Researcher: We are working on a two-helix minibinder of 86 residues. The target is the response regulator receiver protein from Candidatus Halobonum tyrrellensis, possibly just one domain of it.
Target: MLIVDDDPGVRDLHAAFLDPDYRVVTADTGDRALDLFDATVDVVLLDRQLGRSTGREVLDRIRDRGFDCRVAMVSALPFDADVADAPIDDYLTKPVSREQLAGTVDRLLARDGRGRRRTGRSDPSAR
Starting binder: HNPNLSPEARAELARLERELDRLNGKMQKIIRRMIRTVRRYKAALGVDPAEVRRDARLLRRLWRRLDKLDRKRAAVKARYAAVLAQ

Computed backbone of the complex, before any changes:
Amino acid sequence: MLIVDDDPGVRDLHAAFLDPDYRVVTADTGDRALDLFDATVDVVLLDRQLGRSTGREVLDRIRDRGFDCRVAMVSALPFDADVADAPIDDYLTKPVSREQLAGTVDRLLARDGRGRRRTGRSDPSAR
Amino acid sequence: HNPNLSPEARAELARLERELDRLNGKMQKIIRRMIRTVRRYKAALGVDPAEVRRDARLLRRLWRRLDKLDRKRAAVKARYAAVLAQ
């Protein structure tokens, strides 16, 4: 799964919330996220604001490339009309808890028919 | 805001909003502590195993406290929705 957030503290914390249960890759920009993205990415946790770009722009580019990964936006901004038409699967308002974040990821994986993988020790590439 | 709500319901919504603000503030303080703790944990990896263990224990305590606050926040949000639907 991929976490996209330009705040290094929040990015590292959210990755730590999901470790060891998931393989997590992180990106600090939209361009970096798209460079890291491929067909093996099943869930994206996407910040709405990414400095020079927006999470909506990143999402649109992912969908334009034909990928149908599950997307949850995670943002300090409340859900509103500006994102109501965005092709996302869920929306979380910061601050988020570990249970909230992990529960959302599990739900999105279950909709994909895969379910949560519990392999014991994690092998995160949290760069 | 629903203009058909009673004055009592409007007052209750205002109280619930203040409680949500307090809970969000408490959660943000814990998150700032956790961010510092994760930074310290990562700096100690491969260098100071005792510090790694201390920080891992602190993170587990902090995220349990955060989860408890989030459950309270969820209950307040549910009450808010119920009052709004009257």
Where on the target does the binder sit?

Modeller: On a patch made of two stretches. One is helical and mostly greasy: Gly9, Val10, Asp12, Leu13, Ala16 and Phe17. The other runs from Thr93 through the loop residues Pro95, Val96 and Ser97 into the start of a helix, with Arg98, Glu99 and Gln100. All of this, structures and binding verdicts alike, is computed, and nothing has been measured.

Researcher: And which binder residues meet that patch?

Modeller: In helix 1, Met27, Gln28 and Ile31 lie against the target's Pro95. Ile31 also reaches Leu13, Met34 covers Leu13 and Phe17, and Ile35 nestles among Gly9, Val10 and Leu13. Val38 touches Asp12, and Lys42 forms a salt bridge with it. In helix 2, Trp63 and Leu66 cover Phe17, Asp67 and Asp70 hydrogen-bond around Ser97, Arg71 pairs with Glu99, and Arg73 bonds to Gln100 and the backbone of Pro95.

Researcher: Take Arg71 in helix 2 first. Does the R71I variant weaken or strengthen the predicted association of the binder with the target?

Modeller: It weakens it, by prediction. Arg71 forms a salt bridge with the target's Glu99, while Ile71 makes no steady contact with the target at all. The likely reason is charge: isoleucine has none to offer an acidic partner. The working design keeps Arg71.

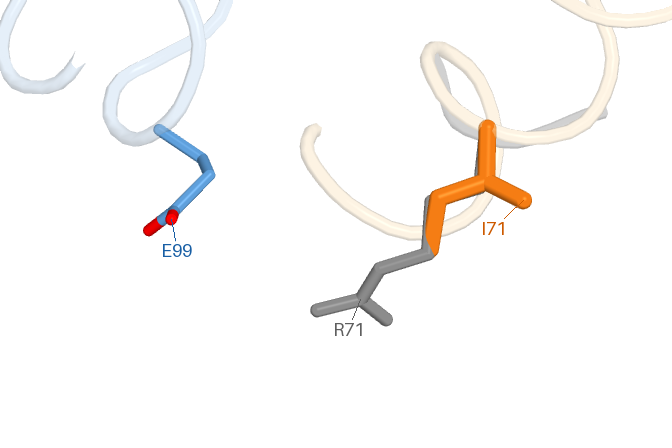
R71I beside the target's Glu99, with the old side chain in gray, the new one in orange and the target residue in blue. Only one of the repeated predictions is pictured each time, with dashes for its possible hydrogen bonds; only those that persist from model to model count as bonds in the text.

Researcher: Next is Trp63, also in helix 2. Can you tell me, please, whether predicted binding gets worse or better with the W63F variant?

Modeller: Better, most likely. Tryptophan rests on the target's Phe17 and Arg98, and phenylalanine rests on the same two residues, so the contacts themselves don't explain the gain. Perhaps a smaller aromatic ring simply fits this spot more comfortably. The mutation is carried forward, and the working design now has Phe63.

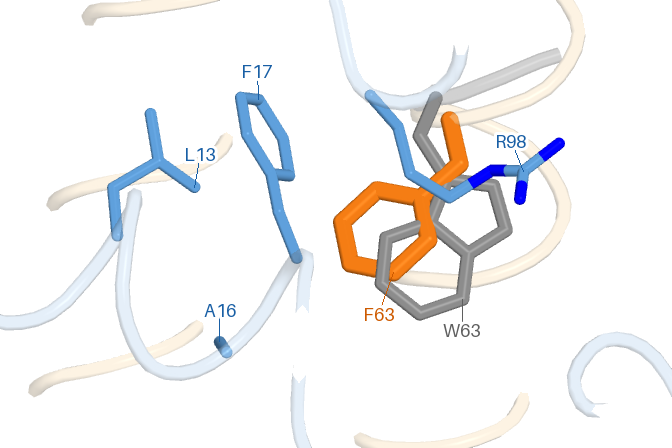
W63F shown with target residues Leu13, Ala16, Phe17 and Arg98.

Researcher: Asp70 hydrogen-bonds to the target's Ser97. Does D70Q disrupt the binder's association with the target?

Modeller: No, association is predicted to be essentially unaffected. Gln70 loses the hydrogen bond but still lies against Ser97 and adds a contact with Gln100. The new contact may make up for the lost bond. With no predicted gain, the working design stays at Asp70.

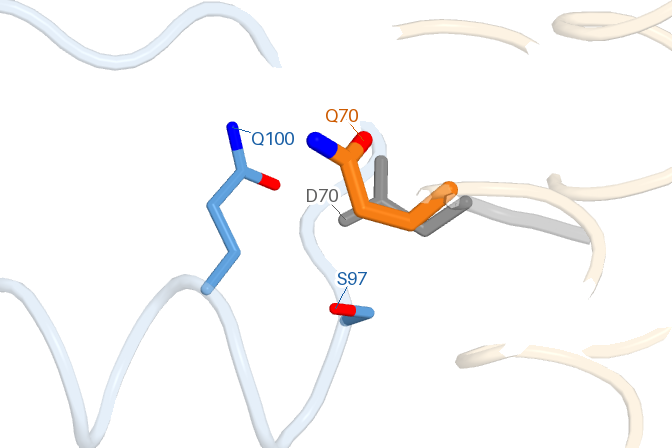
D70Q shown with target residues Ser97 and Gln100.

Researcher: Now Asp67, one helical turn before Arg71. In the working design it bonds to the backbone of the target's Arg98 and Glu99 and forms a salt bridge with Arg98, despite sitting close to the like-charged Glu99. Rank D67E against the running best: which is predicted to bind more strongly?

Modeller: The reference, by a wide margin. Glu67 keeps the negative charge, the backbone hydrogen bonds and the contact with Glu99, but the salt bridge with Arg98 is gone. Glutamate is one carbon longer, and that extra length probably suits this tight spot poorly. Asp67 stays.

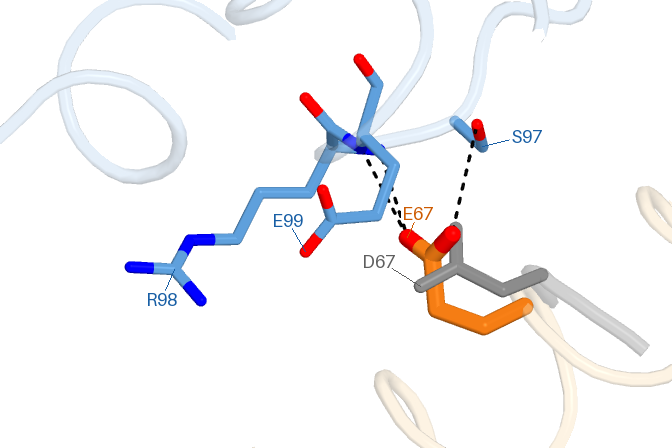
D67E shown with target residues Ser97, Arg98 and Glu99.

Researcher: Leu66 is next door, against the target's Phe17 and Ser97. Would the L66W variant be a stronger or a weaker candidate for binding the target?

Modeller: Much weaker, it seems from the prediction. The model can't settle on a trustworthy placement for this variant, so there are no new contacts to read. Tryptophan is far larger than leucine, and crowding is a reasonable guess, though no more than that. The working design keeps Leu66.

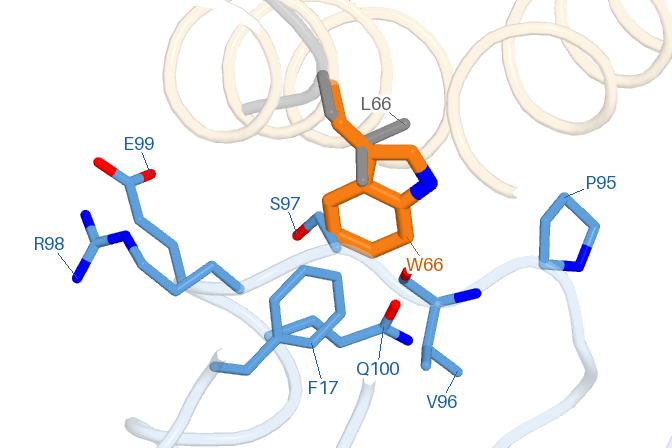
L66W laid onto the earlier design's pose, with the target's Phe17 and the stretch from Pro95 to Gln100.

Researcher: Back to Asp67. I only have budget for variants that improve predicted binding. Does D67N qualify?

Modeller: It doesn't; predicted binding falls sharply. Asparagine is nearly the same size as aspartate but carries no charge. Asn67 still bonds to the backbone of Glu99 and touches that residue, but it loses both the backbone bond and the salt bridge to Arg98. The missing charge is the likely cause. Asp67 remains in the working design.

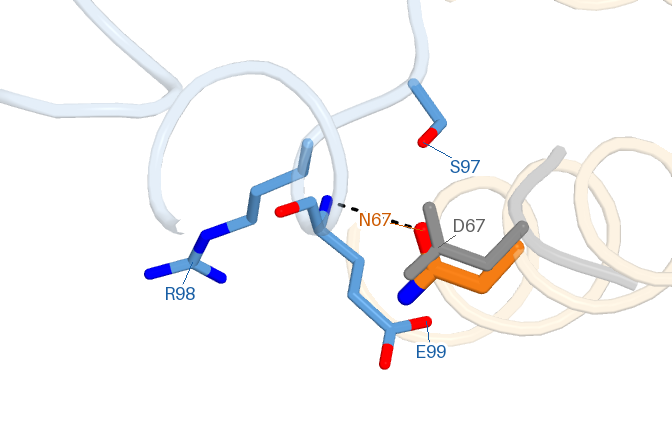
D67N shown with target residues Ser97, Arg98 and Glu99.

Researcher: What about a polar ring at Leu66? Does the L66H variant weaken or strengthen the predicted association?

Modeller: It weakens it greatly in the model. Leu66 covers Phe17 and Ser97, whereas His66 ends up against the target's Pro78 and Phe79, because the whole binder is placed differently. Histidine is more polar than leucine, which may make it a poor match for the greasy face of Phe17. The mutation is dropped.

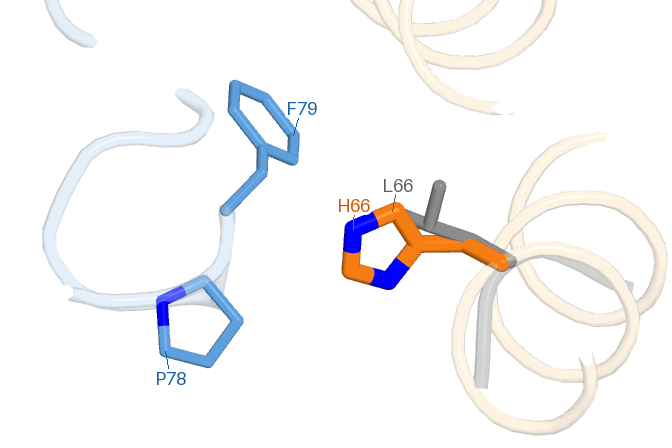
L66H in its own pose with the old binder laid over it, beside target residues Pro78 and Phe79.

Researcher: Suppose the side chain at Asp67 is removed altogether. Can you tell me whether predicted binding gets worse or better with the D67G variant?

Modeller: Worse, most likely, and by a lot. Gly67 has only a faint contact with Glu99 left, in place of the backbone hydrogen bonds and the salt bridge with Arg98. Arg71 also loses its salt bridge with Glu99. Glycine has no side chain to bond with, and it tends to loosen a helix, so either effect could contribute. The working design is unchanged.

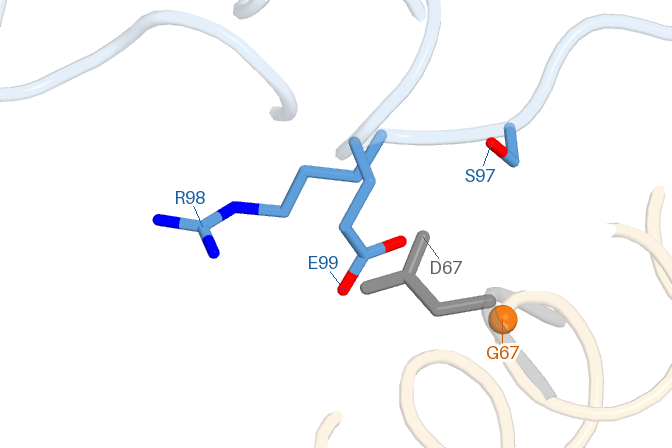
D67G shown with target residues Ser97, Arg98 and Glu99.

Researcher: At Asp70, does D70Y disrupt the binder's association with the target?

Modeller: Yes, association is predicted to be badly disrupted. Tyr70 actually touches more of the target, reaching Ser97, Glu99 and Gln100, but it doesn't keep the hydrogen bond to Ser97. Losing that bond can't be the whole story, since D70Q loses it too and comes out level. The bulk of the aromatic ring is the more likely problem. Asp70 stays.

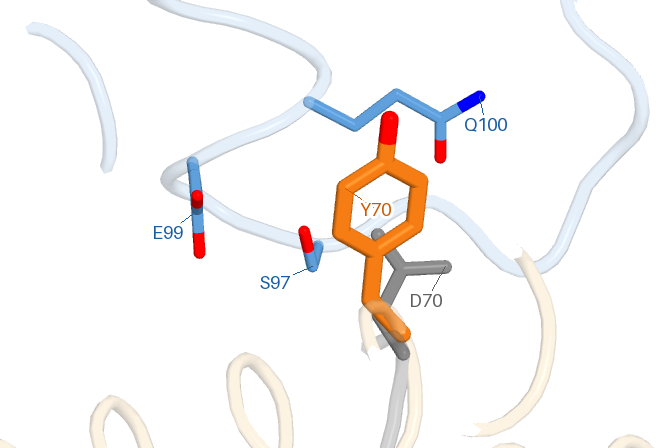
D70Y shown with target residues Ser97, Glu99 and Gln100.

Researcher: Over to helix 1, where Met27 lies against the target's Pro95. Rank M27P against the running best: which is predicted to bind more strongly?

Modeller: The reference, very clearly. The model finds no reliable placement for the proline variant, so its contacts can't be compared. Proline is known for breaking or kinking helices, and Met27 sits within one, so damage to the helix itself is a plausible reason. Met27 is kept.

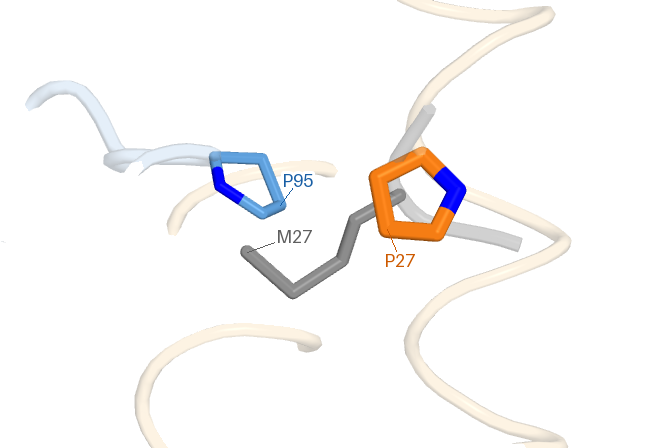
M27P laid onto the earlier design's pose, near the target's Pro95.

Researcher: Ile35 sits in the middle of the greasy patch, touching Gly9, Val10 and Leu13. Would the I35T variant be a stronger or a weaker candidate for binding?

Modeller: Much weaker, as predicted. Thr35 holds on to Gly9 but loses Val10 and Leu13. Threonine is smaller than isoleucine and carries a hydroxyl group, so it probably offers too little greasy surface here. The working design keeps Ile35.

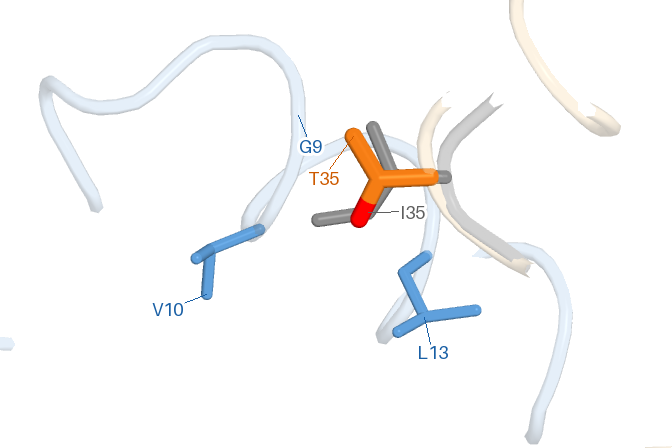
I35T shown with target residues Gly9, Val10 and Leu13.

Researcher: One turn along from Ile35 is Val38, against the target's Asp12. I'm still paying only for predicted improvements. Does V38F qualify?

Modeller: No; predicted binding drops steeply. Phe38 keeps Asp12 and picks up Ala16, yet elsewhere Ile31 loses its contact with Leu13. The larger ring may be pushing the helix out of its best position, which would make the added contact a poor trade. Val38 stays.

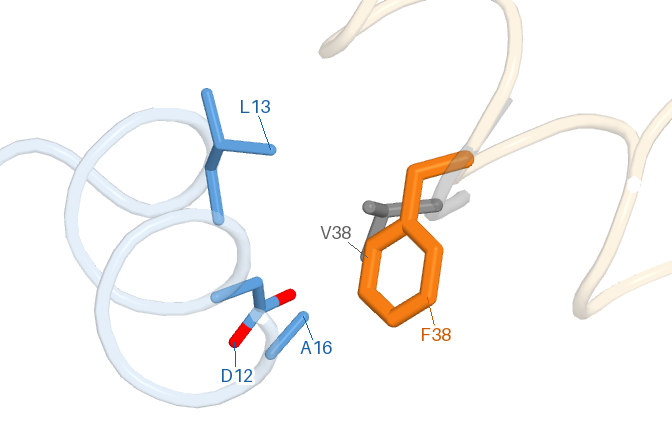
V38F shown with target residues Asp12, Leu13 and Ala16.

Researcher: Threonine is close to valine in size and shape. Does the V38T variant weaken or strengthen the predicted association?

Modeller: It weakens it, again by a large margin in the model. Thr38 loses the contact with Asp12 and only grazes Leu13. Since the size barely changes, the added polarity is the likelier culprit. The mutation isn't carried forward.

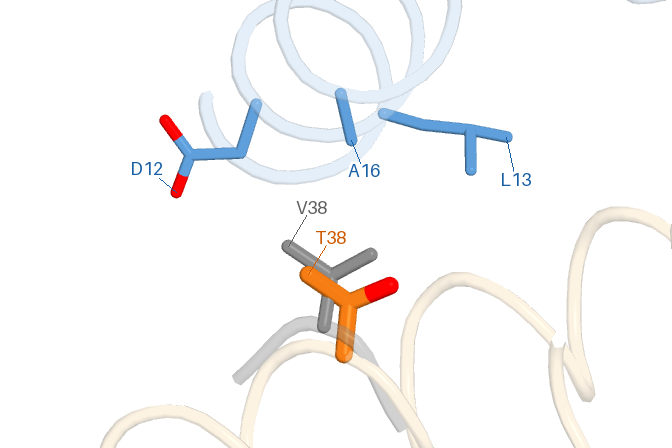
V38T shown with target residues Asp12, Leu13 and Ala16.

Researcher: Arg60, near the start of helix 2, has no steady contact with the target. Can you tell me whether predicted binding gets worse or better with the R60Y variant?

Modeller: Most likely neither. Tyr60 makes no steady contact either, so swapping a charged side chain for an aromatic one leaves the modelled interface as it was. The working design keeps Arg60.

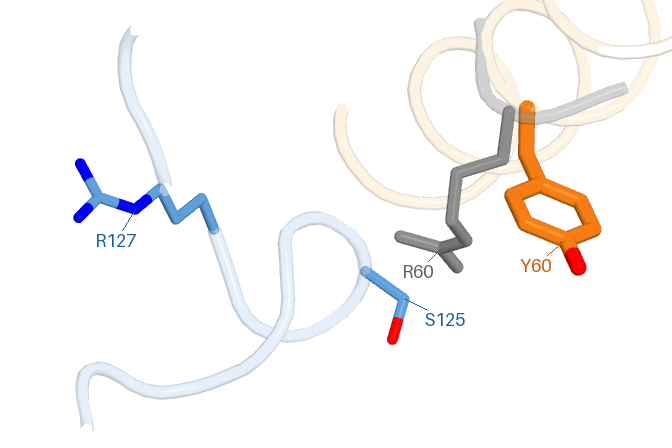
R60Y, with Ser125 and Arg127 as the nearest target residues drawn.

Researcher: Arg79, further along helix 2, is also clear of the target. Does R79E disrupt the binder's association?

Modeller: No, association is predicted to be about the same. The mutation reverses the charge, but neither side chain has a steady target contact, so there is probably no close partner to notice. Arg79 stays.

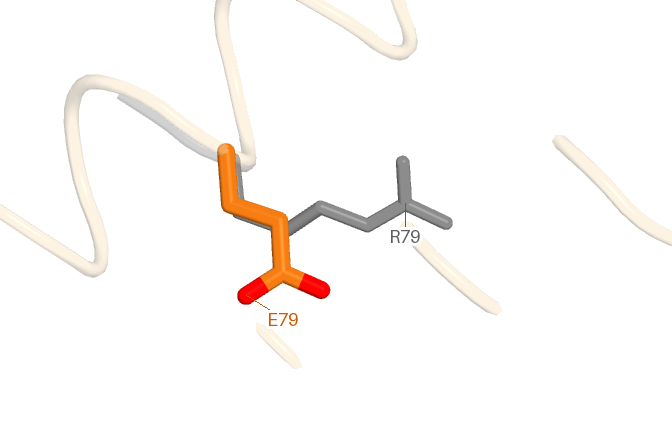
R79E, where no target residue is close enough to be drawn.

Researcher: Now Met34 in helix 1, which covers the target's Leu13 and Phe17. Rank M34A against the running best: which is predicted to bind more strongly?

Modeller: The variant appears stronger. Ala34 still touches Leu13 but gives up Phe17, while the binder's Phe63 gains a contact with Leu13. A plausible reading is that trimming the long methionine makes room for the aromatic ring to settle closer. The mutation is adopted, so the working design now carries both Phe63 and Ala34.

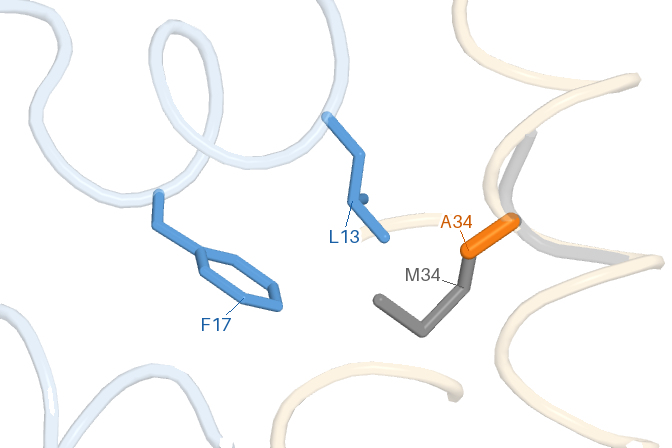
M34A shown with target residues Leu13 and Phe17.

Researcher: With that new background, D70Q deserves a second look. Would it be a stronger or a weaker candidate now?

Modeller: Neither; it seems equivalent in the prediction, as it did before. Gln70 again swaps the hydrogen bond to Ser97 for contacts with Ser97 and Gln100. This time Ile31 also loses its touch on Pro95, with no clear effect on the ranking. Asp70 remains.

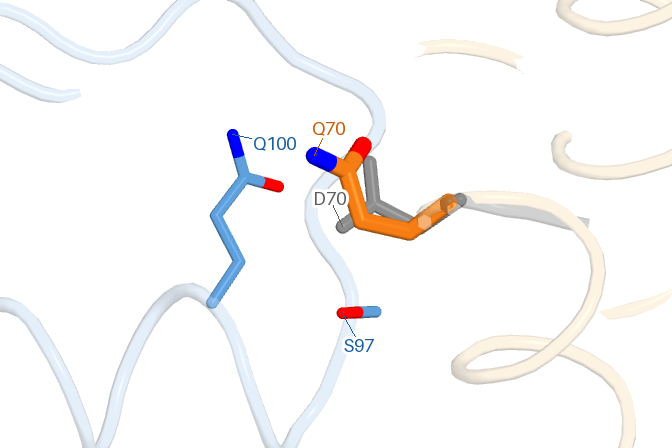
D70Q in the design carrying Phe63 and Ala34, with target residues Ser97 and Gln100.

Researcher: In this background Val38 touches both Asp12 and Leu13. Does V38I qualify as a predicted improvement?

Modeller: It doesn't; predicted binding is flat. Ile38 keeps both contacts, although Ala34 and Ile35 lose theirs with Leu13. Isoleucine is greasy like valine and only slightly larger, which may be why it is tolerated. The working design keeps Val38.

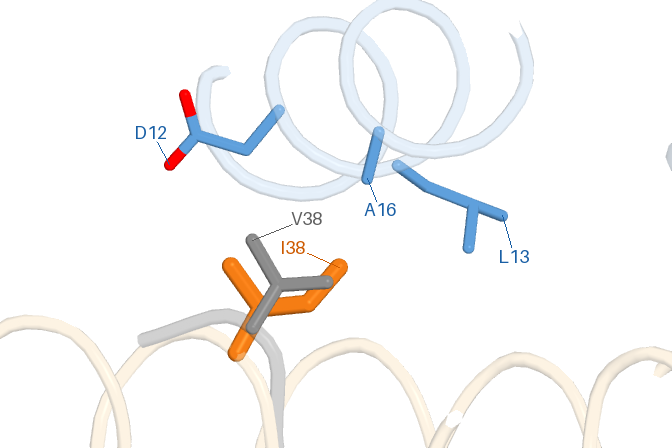
V38I shown with target residues Asp12, Leu13 and Ala16.

Researcher: And a gentler swap at Met27: does the M27I variant weaken or strengthen the predicted association?

Modeller: It weakens it, according to the model. Ile27 still lies against Pro95, just as methionine does, so the contacts don't explain the drop. The two side chains are similarly greasy but differ in shape, and isoleucine's branched form may fit less well. Met27 stays.

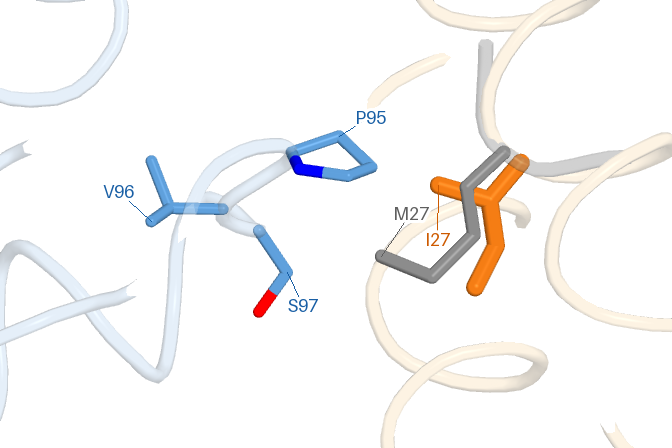
M27I shown with target residues Pro95, Val96 and Ser97.

Researcher: So where does the working design end up?

Modeller: With two mutations, W63F and M34A, and a predicted ranking far better than the start.
Final binder: HNPNLSPEARAELARLERELDRLNGKMQKIIRRAIRTVRRYKAALGVDPAEVRRDARLLRRLFRRLDKLDRKRAAVKARYAAVLAQ

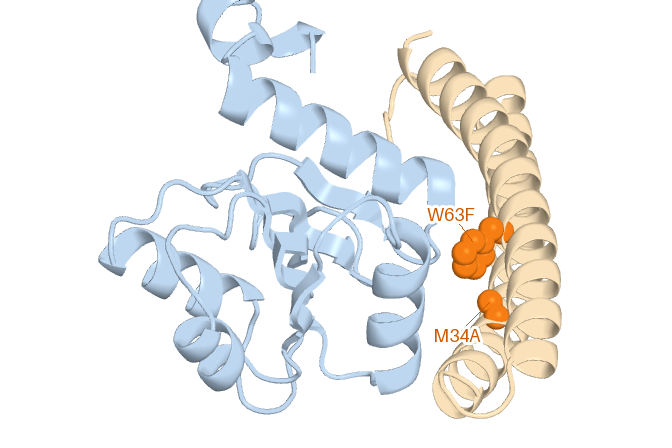
The whole final complex, with the target in pale blue, the binder in pale orange and the side chains that differ from the start as orange spheres.

Researcher: What does this target want from a binder?

Modeller: On helix 1, the predictions favor greasy side chains of the right size against Leu13 and its neighbors. Position 35 wants isoleucine rather than the smaller, more polar threonine. Position 38 accepts valine or isoleucine, but not threonine or bulky phenylalanine. Position 34 does better with small alanine than with methionine, perhaps because Phe63 can then reach Leu13. Position 27 favors methionine against Pro95; isoleucine costs something, and proline costs far more.

Researcher: And helix 2?

Modeller: Position 63 favors phenylalanine over tryptophan, and position 66 wants leucine over Phe17, not tryptophan or histidine. Position 67 is the most demanding: only aspartate holds up, while glutamate, asparagine and glycine all fall far behind, which suggests that charge and length both matter. The salt bridge with Arg98 may not be the whole reason, because the final model shows Asp67 bonding to Ser97 and to the backbone of Arg98 and Glu99 without it. Position 71 needs a positive charge for Glu99, at least compared with isoleucine. Position 70 takes aspartate or glutamine, but not tyrosine.

Researcher: What should I leave alone, and what should I avoid?

Modeller: Lys42, paired with Asp12, and Arg73, bonded to Gln100 and the backbone of Pro95, look useful in the model, but no mutation tests them. Positions 60 and 79 lie off the interface, and the one change tried at each makes little predicted difference. Avoid oversized rings in snug places, polar groups against the greasy patch, and helix breakers. Don't count contacts alone, either: D70Y and V38F both gain some and are still predicted to bind far worse.